The target is a short-chain dehydrogenase from Pseudomonas.

Target sequence: MPDMIPLTTLSQPHEDVLYVNLQAPVDHLMGTAERRLESLSVLLRLLEDSADEMPMPLGVARLSASLAPLLEEARQLYELAERKARQVQAGA

Starting binder: SLEKLLEKYLKIPAKSPSDFAEKLRKLRSAIKSERKKHRNKIKEFLLKALENRDEYPEEAAEVEAAMAAEAN

Predicted starting complex, target first:
């Protein structure tokens, strides 16, 4: 497994700028994923609390596109953390 | 699965402000459920690794650090 994997292309248009460090401990990878989901949950709660003031039909596609990088980064980080945890189990 | 949540809840435009708020509430709830699923799966692998910690002390130390972080 390489030491570095490019971050999802949802977060960057090219694969040569941002990387995930696979040498990081499982708990660092998990913590980073969870921070993204916590940020997403806070944003969704704010939008939910402000729903009456939002222009609904025109903004949904842009909202989804703006939130997708946070979700996909978290998904990628959880997958890498799980893969590393599985390798630790196998070595044990 | 995390990657399909936005499609499931936000692909179809909301019909009213209350519908939008409900979609967002359901999306938040689904995110919490997926977070717990990922945590439990990773915890399962790490707990199994602890069963062999005497033979693999570096791996066991990493598992203990990860479990301590998850408890927070």
């Amino acid at each position: 497994m390489p030491d570095m994997i490019p971050l999802t292309t949802l977060s960057q248009p090219h694969e040569d700028v941002l990387y995930v460090n696979l040498q990081a401990p499982v708990d660092h990878l998990m913590g980073t994923a969870e921070r993204r989901l916590e940020s997403l949950s806070v944003l969704l709660r704010l939008l939910e609390d402000s729903a009456d003031e939002m222009p609904m039909p025109l903004g949904v596609a842009r909202l989804s596109a703006s939130l997708a990088p946070l979700l996909e980064e978290a998904r990628q980080l959880y997958e890498l953390a799980e893969r590393k945890a599985r390798q630790v189990q196998a070595g044990a | 699965s995390l990657e399909k949540l936005l499609e499931k809840y936000l692909k179809i435009p909301a019909k009213s402000p209350s519908d939008f708020a409900e979609k967002l509430r359901k999306l938040r709830s689904a995110i919490k459920s997926e977070r717990k699923k990922h945590r439990n799966k990773i915890k399962e692998f790490l707990l199994k690794a602890l069963e062999n910690r005497d033979e693999y002390p570096e791996e066991a130390a990493e598992v203990e650090a990860a479990m301590a972080a998850e408890a927070n």

All structures and binding outcomes described here were predicted computationally, not measured.

## Mutant 1: P13V

P13V changed a binder loop proline that only grazed target V60. In silico, it lowered affinity sharply, and the starting design remained the template. The mutant could not be placed reliably on the target. So faint a contact hardly explains the loss; more likely, proline's restricted backbone set the loop's shape.

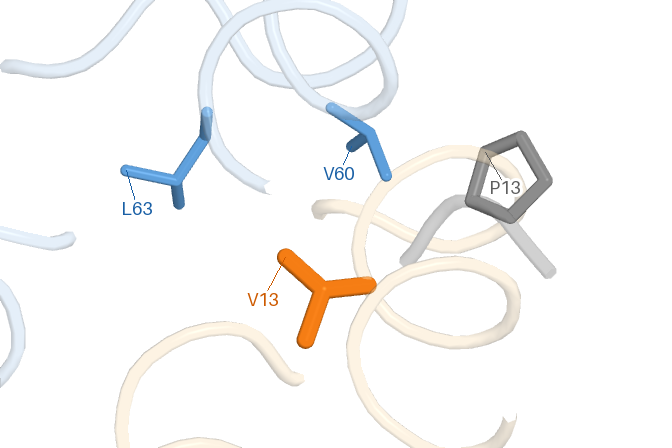
P13V laid onto the template's pose, with the old side chain gray, the new one orange, and target V60 and L63 blue. These views use one predicted model apiece and draw its polar contacts as dashes; the description keeps to bonds found in a majority of the models.

## Mutant 2: F20I

F20I removed a ring in binder helix 2 that nestled among target A51, M54, M56 and L63. With this mutation, binding was predicted to be poorer. Isoleucine kept A51 and M54 but lost the others, apparently too short to span this hydrophobic patch.

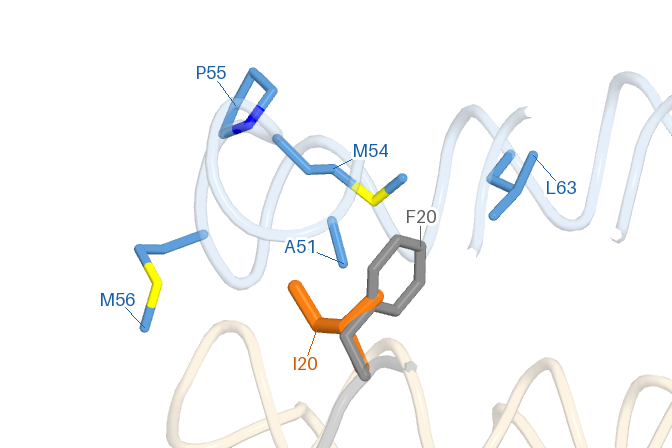
F20I with target A51, M54, M56 and L63.

## Mutant 3: L27F+K48V

In helix 2, L27 lay against target L44, and K48 against target Q89. The computed effect of L27F+K48V on binding was favorable, and this mutant became the template. F27 bridged target L44 and L71, while V48 met target V88, Q89 and A92. Broader nonpolar packing probably outweighed the loss of a salt bridge from binder R35 to target E34, though this mutant alone could not apportion the credit.

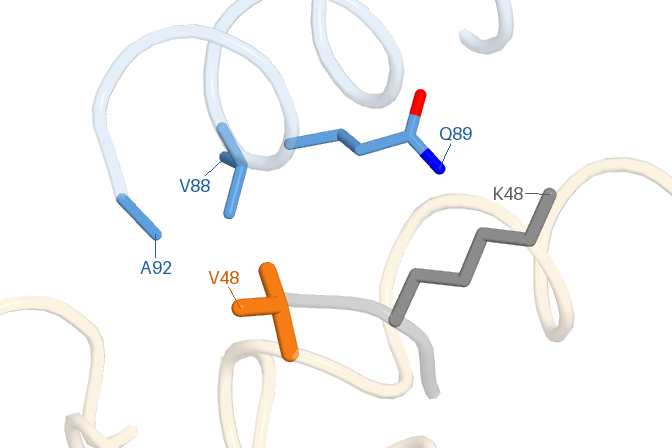
K48V with target V88, Q89 and A92.

## Mutant 4: R28K+F45M

Binder R28 rested on target S41, L44 and R45 and paired with E48; farther along helix 2, F45 covered target A85, R86 and Q89. In silico, R28K+F45M lowered affinity. Lysine kept the salt bridge but lost S41, and methionine traded Q89 for target E82. Binder V48 also came away from target V88 and A92. Either mutation could have been responsible.

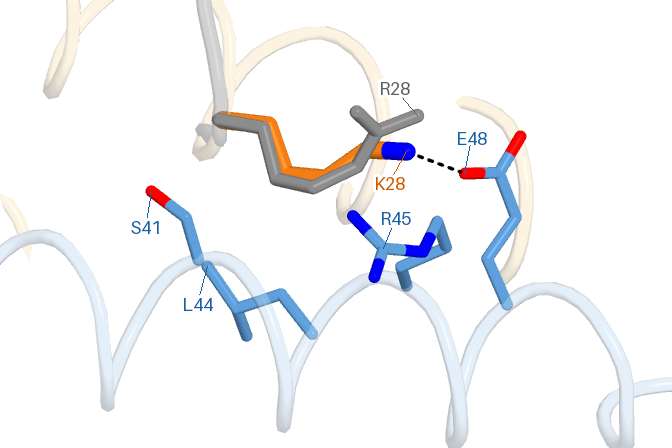
R28K with target S41, L44, R45 and E48.

## Mutant 5: R28Q+R39L

R28Q+R39L replaced two helix 2 arginines: R28, the partner of target E48, and R39, which touched target M30 and paired with E34. With both changed, binding was expected to be poorer. Q28 hydrogen-bonded to E48, and L39 lay against M30 and E34. Losing both salt bridges was a plausible cause, although binder R35 regained its own to E34.

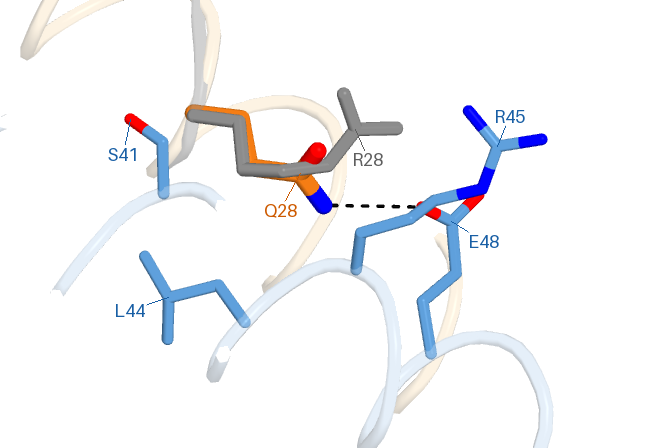
R28Q with target S41, L44, R45 and E48.

## Mutant 6: P13A

P13A put a small residue in place of the loop proline beside target V60. The predicted effect on binding was severely detrimental. Alanine made no stable contact, and binder L2, in helix 1, lost target A74, R75 and Y78. Since valine had also fared badly, the inference was that proline itself helped position helix 1.

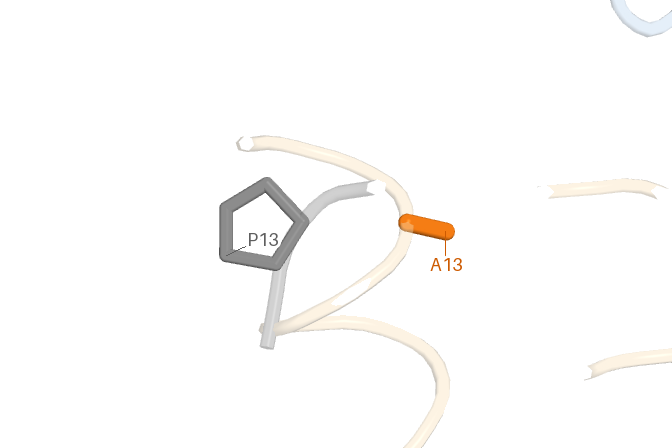
P13A, with the template binder laid onto the new pose and no target residue close enough to draw.

## Mutant 7: I42W

I42W enlarged a helix 2 side chain seated among target M30, A81 and E82. In the model, affinity fell. Tryptophan contacted target V26 and A85 instead, and binder L46 lost those same residues. The indole seemed to displace a neighbor while giving up isoleucine's seat.

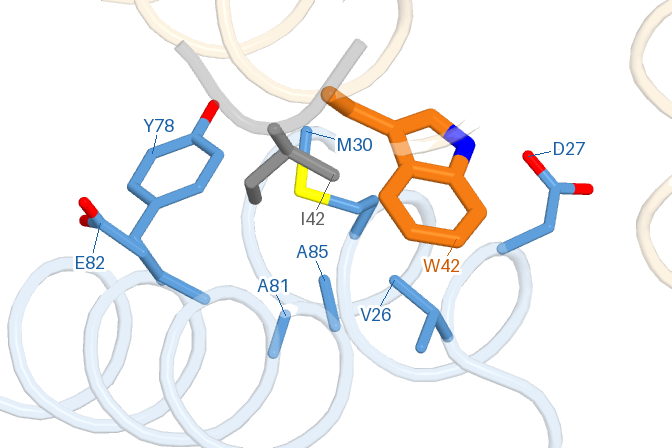
I42W with target V26, M30, A81, E82 and A85.

## Mutant 8: P17I+E44L

P17, early in helix 2, leaned on target D52, while binder E44 just brushed target Q89. With P17I+E44L, binding was predicted to be weaker. I17 added target A51, and the new leucine found no lasting partner. Elsewhere, binder F20 lost target L63 and binder L46 lost target V26, suggesting a shift of the helix that could not be assigned to either mutation.

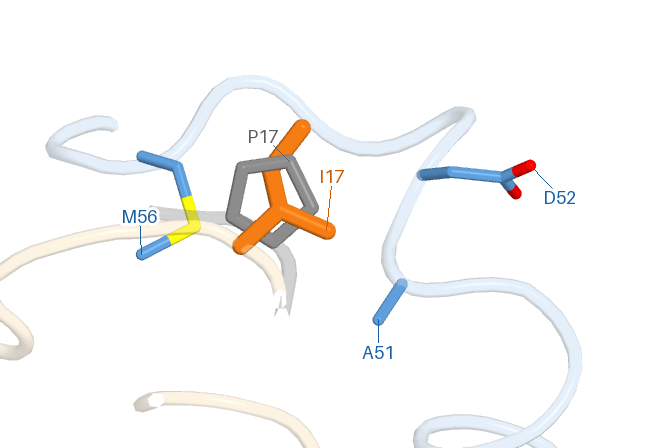
P17I with target A51, D52 and M56.

## Mutant 9: R35Y

R35Y replaced a helix 2 arginine that lay along target L37 and formed a salt bridge with E38. The computed effect on binding was strongly detrimental. Tyrosine kept L37 and reached target Y78, while binder L2 lost both, along with target A74. The ring probably intruded on L2's site, besides removing a charge suited to this acidic stretch.

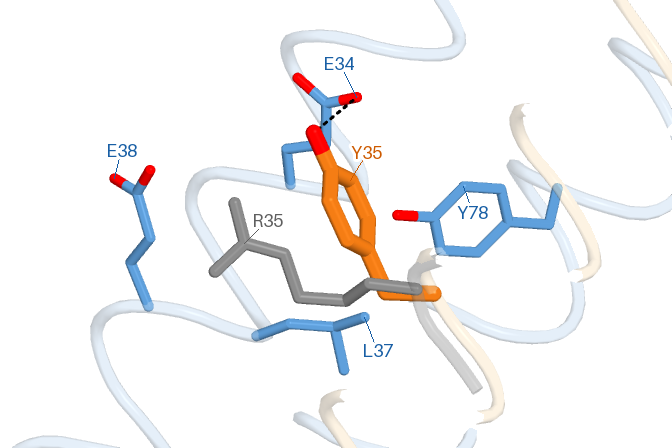
R35Y with target E34, L37, E38 and Y78.

## Mutant 10: R25E

R25E reversed a charge in helix 2 at the fringe of target E48. In silico, affinity was essentially unaltered, and the template was kept. Glutamate made the same glancing contact, presumably too loose for repulsion to matter.

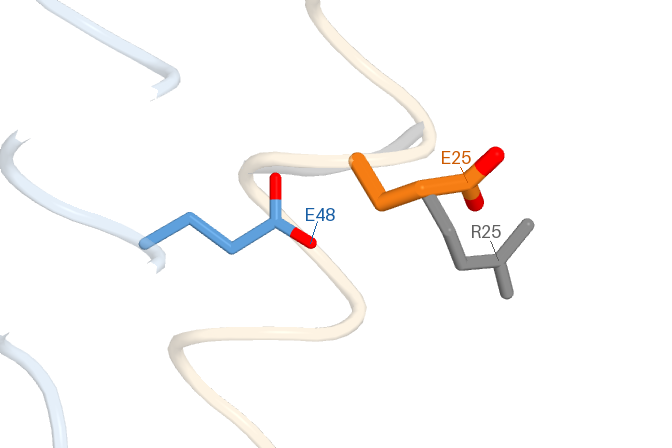
R25E with target E48.

## Mutant 11: I42L

I42L moved the branch point of the side chain lodged against target M30, A81 and E82. With leucine there, binding was expected to be poorer. It held M30 and gained target V26, but left A81 and E82. Tryptophan had lost that pair too, suggesting that the site needed isoleucine's shape as well as its hydrophobicity.

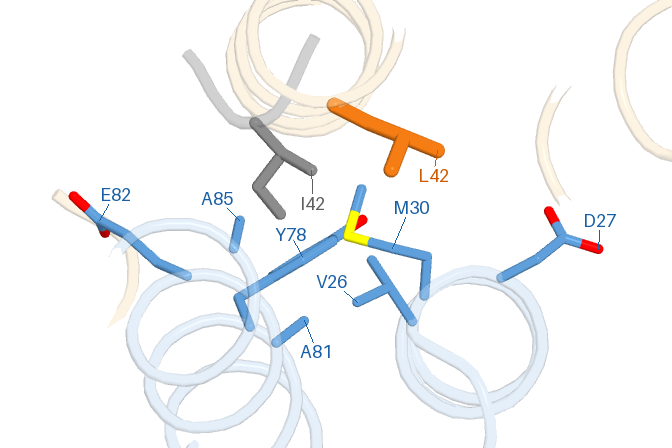
I42L with target V26, M30, A81 and E82.

## Mutant 12: Y56R+E59K

Binder Y56, in a loop, and E59, in helix 3, both touched target V88. The modelled effect of Y56R+E59K on binding was neutral, and neither mutation was kept. R56 met target G91 and A92, hydrogen-bonding to the G91 backbone, and K59 stayed on V88. Any gain may have been offset by binder L46 losing target V26 and V88.

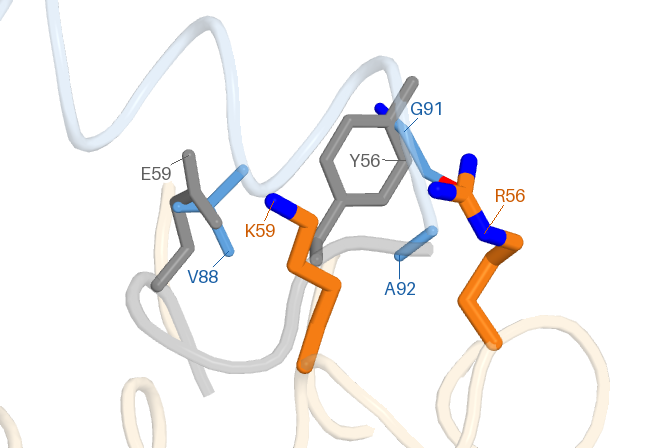
Y56R+E59K with target V88, G91 and A92, the template binder laid onto the new pose.

## Mutant 13: K41N

K41N removed a helix 2 lysine that formed a salt bridge with target E82. In silico, affinity stayed about the same. Asparagine scarcely reached E82, so the bridge seemed dispensable, as can happen when the cost of desolvating two charges cancels their attraction.

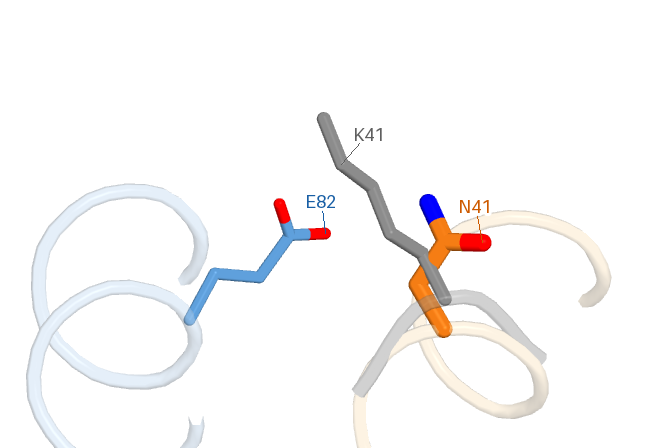
K41N with target E82.

## Mutant 14: R25K

R25K kept the positive charge at the binder position skirting target E48. With lysine there, binding was predicted to be comparable. The contact remained marginal, and together with R25E this suggested that the position contributed little.

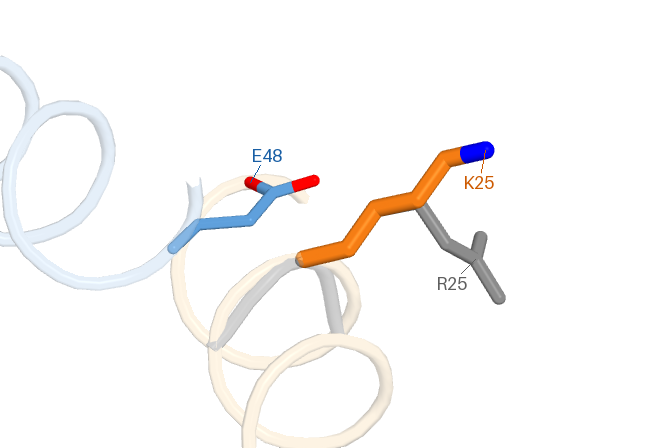
R25K with target E48.

## Mutant 15: F27I

F27I took away the helix 2 ring spanning target L44 and L71. The computed effect on binding was detrimental. Isoleucine reached only L44, and binder L2 lost target L37, A74 and R75. The original leucine had also fallen short of L71, so the larger ring probably filled this space better and may have steadied helix 1.

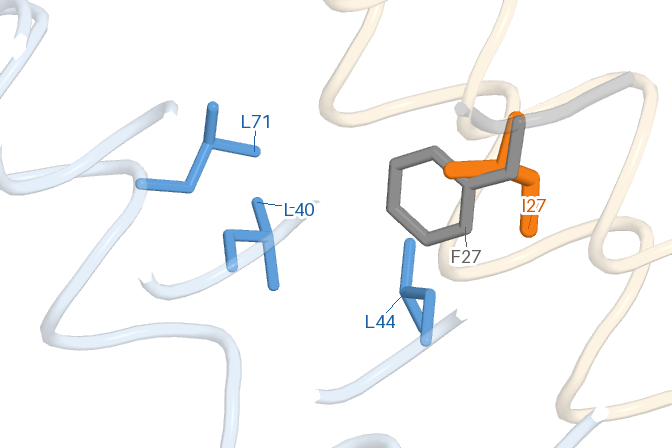
F27I with target L40, L44 and L71.

## Mutant 16: E62S

E62S shortened a helix 3 glutamate that touched target D27 and hydrogen-bonded to its backbone, with the two carboxylates close together. In silico, affinity rose, and this mutant became the template. Serine also hydrogen-bonded to D27, so the likely benefit was relief of charge repulsion while a polar contact was retained.

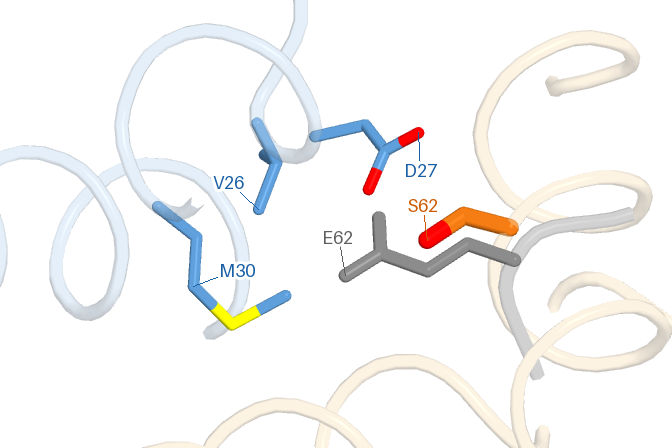
E62S with target V26, D27 and M30.

## Mutant 17: A66I

A66I enlarged a helix 3 residue that had no consistent contact with the target. With isoleucine there, binding was predicted to be better, and the mutation was carried forward. I66 settled against target D27 and M30, and binder H38 gained a hydrogen bond to target E82. The added packing apparently outweighed losses elsewhere, including the contacts of binder F27 with target L71 and binder I42 with target A81.

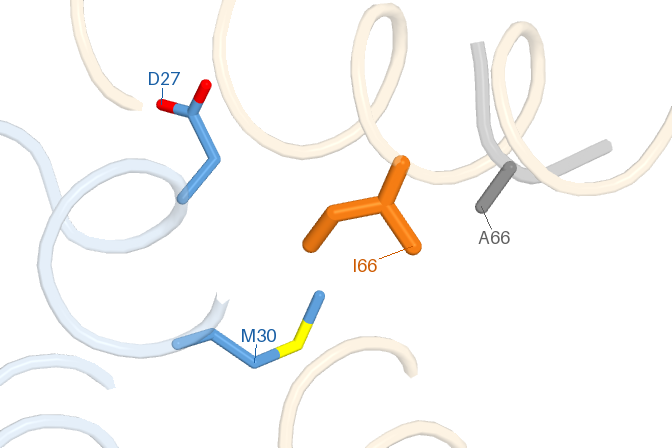
A66I with target D27 and M30.

## Mutant 18: F45Y

F45Y added a hydroxyl to the helix 2 ring lying across target A85, R86 and Q89. The predicted effect on binding was neutral, and the template kept phenylalanine. Tyrosine covered the same residues, suggesting that the ring did the work and the hydroxyl was simply tolerated.

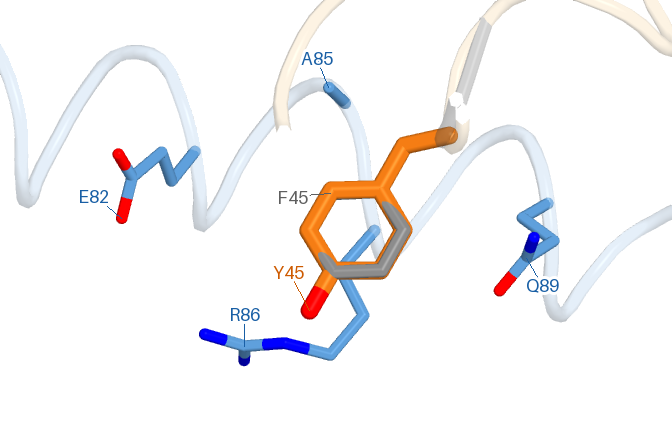
F45Y with target E82, A85, R86 and Q89.

## The final design

The best design was mutant 17, carrying L27F+K48V+E62S+A66I. It was predicted to bind far better than the starting design, and its interface was modelled with confidence.

Final binder: SLEKLLEKYLKIPAKSPSDFAEKLRKFRSAIKSERKKHRNKIKEFLLVALENRDEYPEEAASVEAIMAAEAN

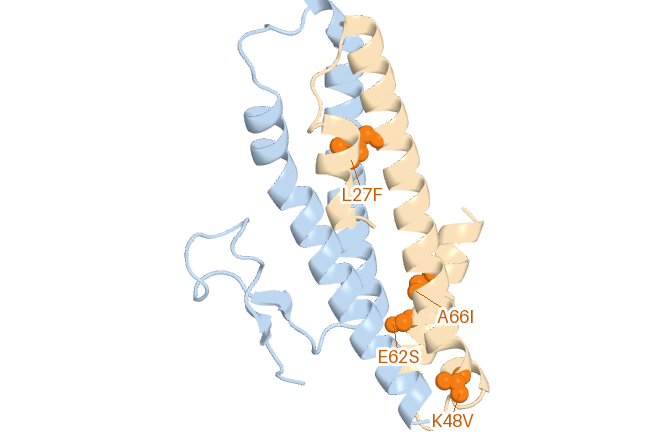
The final complex, with the target pale blue, the binder pale orange and the side chains that differ from the start as orange spheres.

## What this target wants from a binder

The predictions favored a long hydrophobic face laid along the target's helices. In helix 1, binder L2, L6 and L10 covered a strip including target L63, L67, L71 and Y78. These leucines were never mutated, but L2 lost contacts in several poorer mutants. In helix 2, the preferred residues were phenylalanine at 20, against target A51, M54 and L63; phenylalanine at 27, against target L44; and isoleucine at 42, between target M30 and E82. Position 45 accepted phenylalanine or tyrosine. Valine at 48 sat on target V88 and A92, though it was never tested alone.

Opposite target E34, E38 and E48, the models favored keeping arginines at 28, 35 and 39, with only R35 tested in isolation. Near target D27 and M30, they preferred a small, neutral hydrogen-bonding residue at 62 and a larger hydrophobic one at 66. Positions 25, 41, 56 and 59 tolerated the changes tried.

The predictions argued against replacing the binder's loop proline at 13, swapping the rings at 20 or 27 for isoleucine, putting tyrosine at 35, enlarging or reshaping I42, and leaving an acidic side chain beside target D27.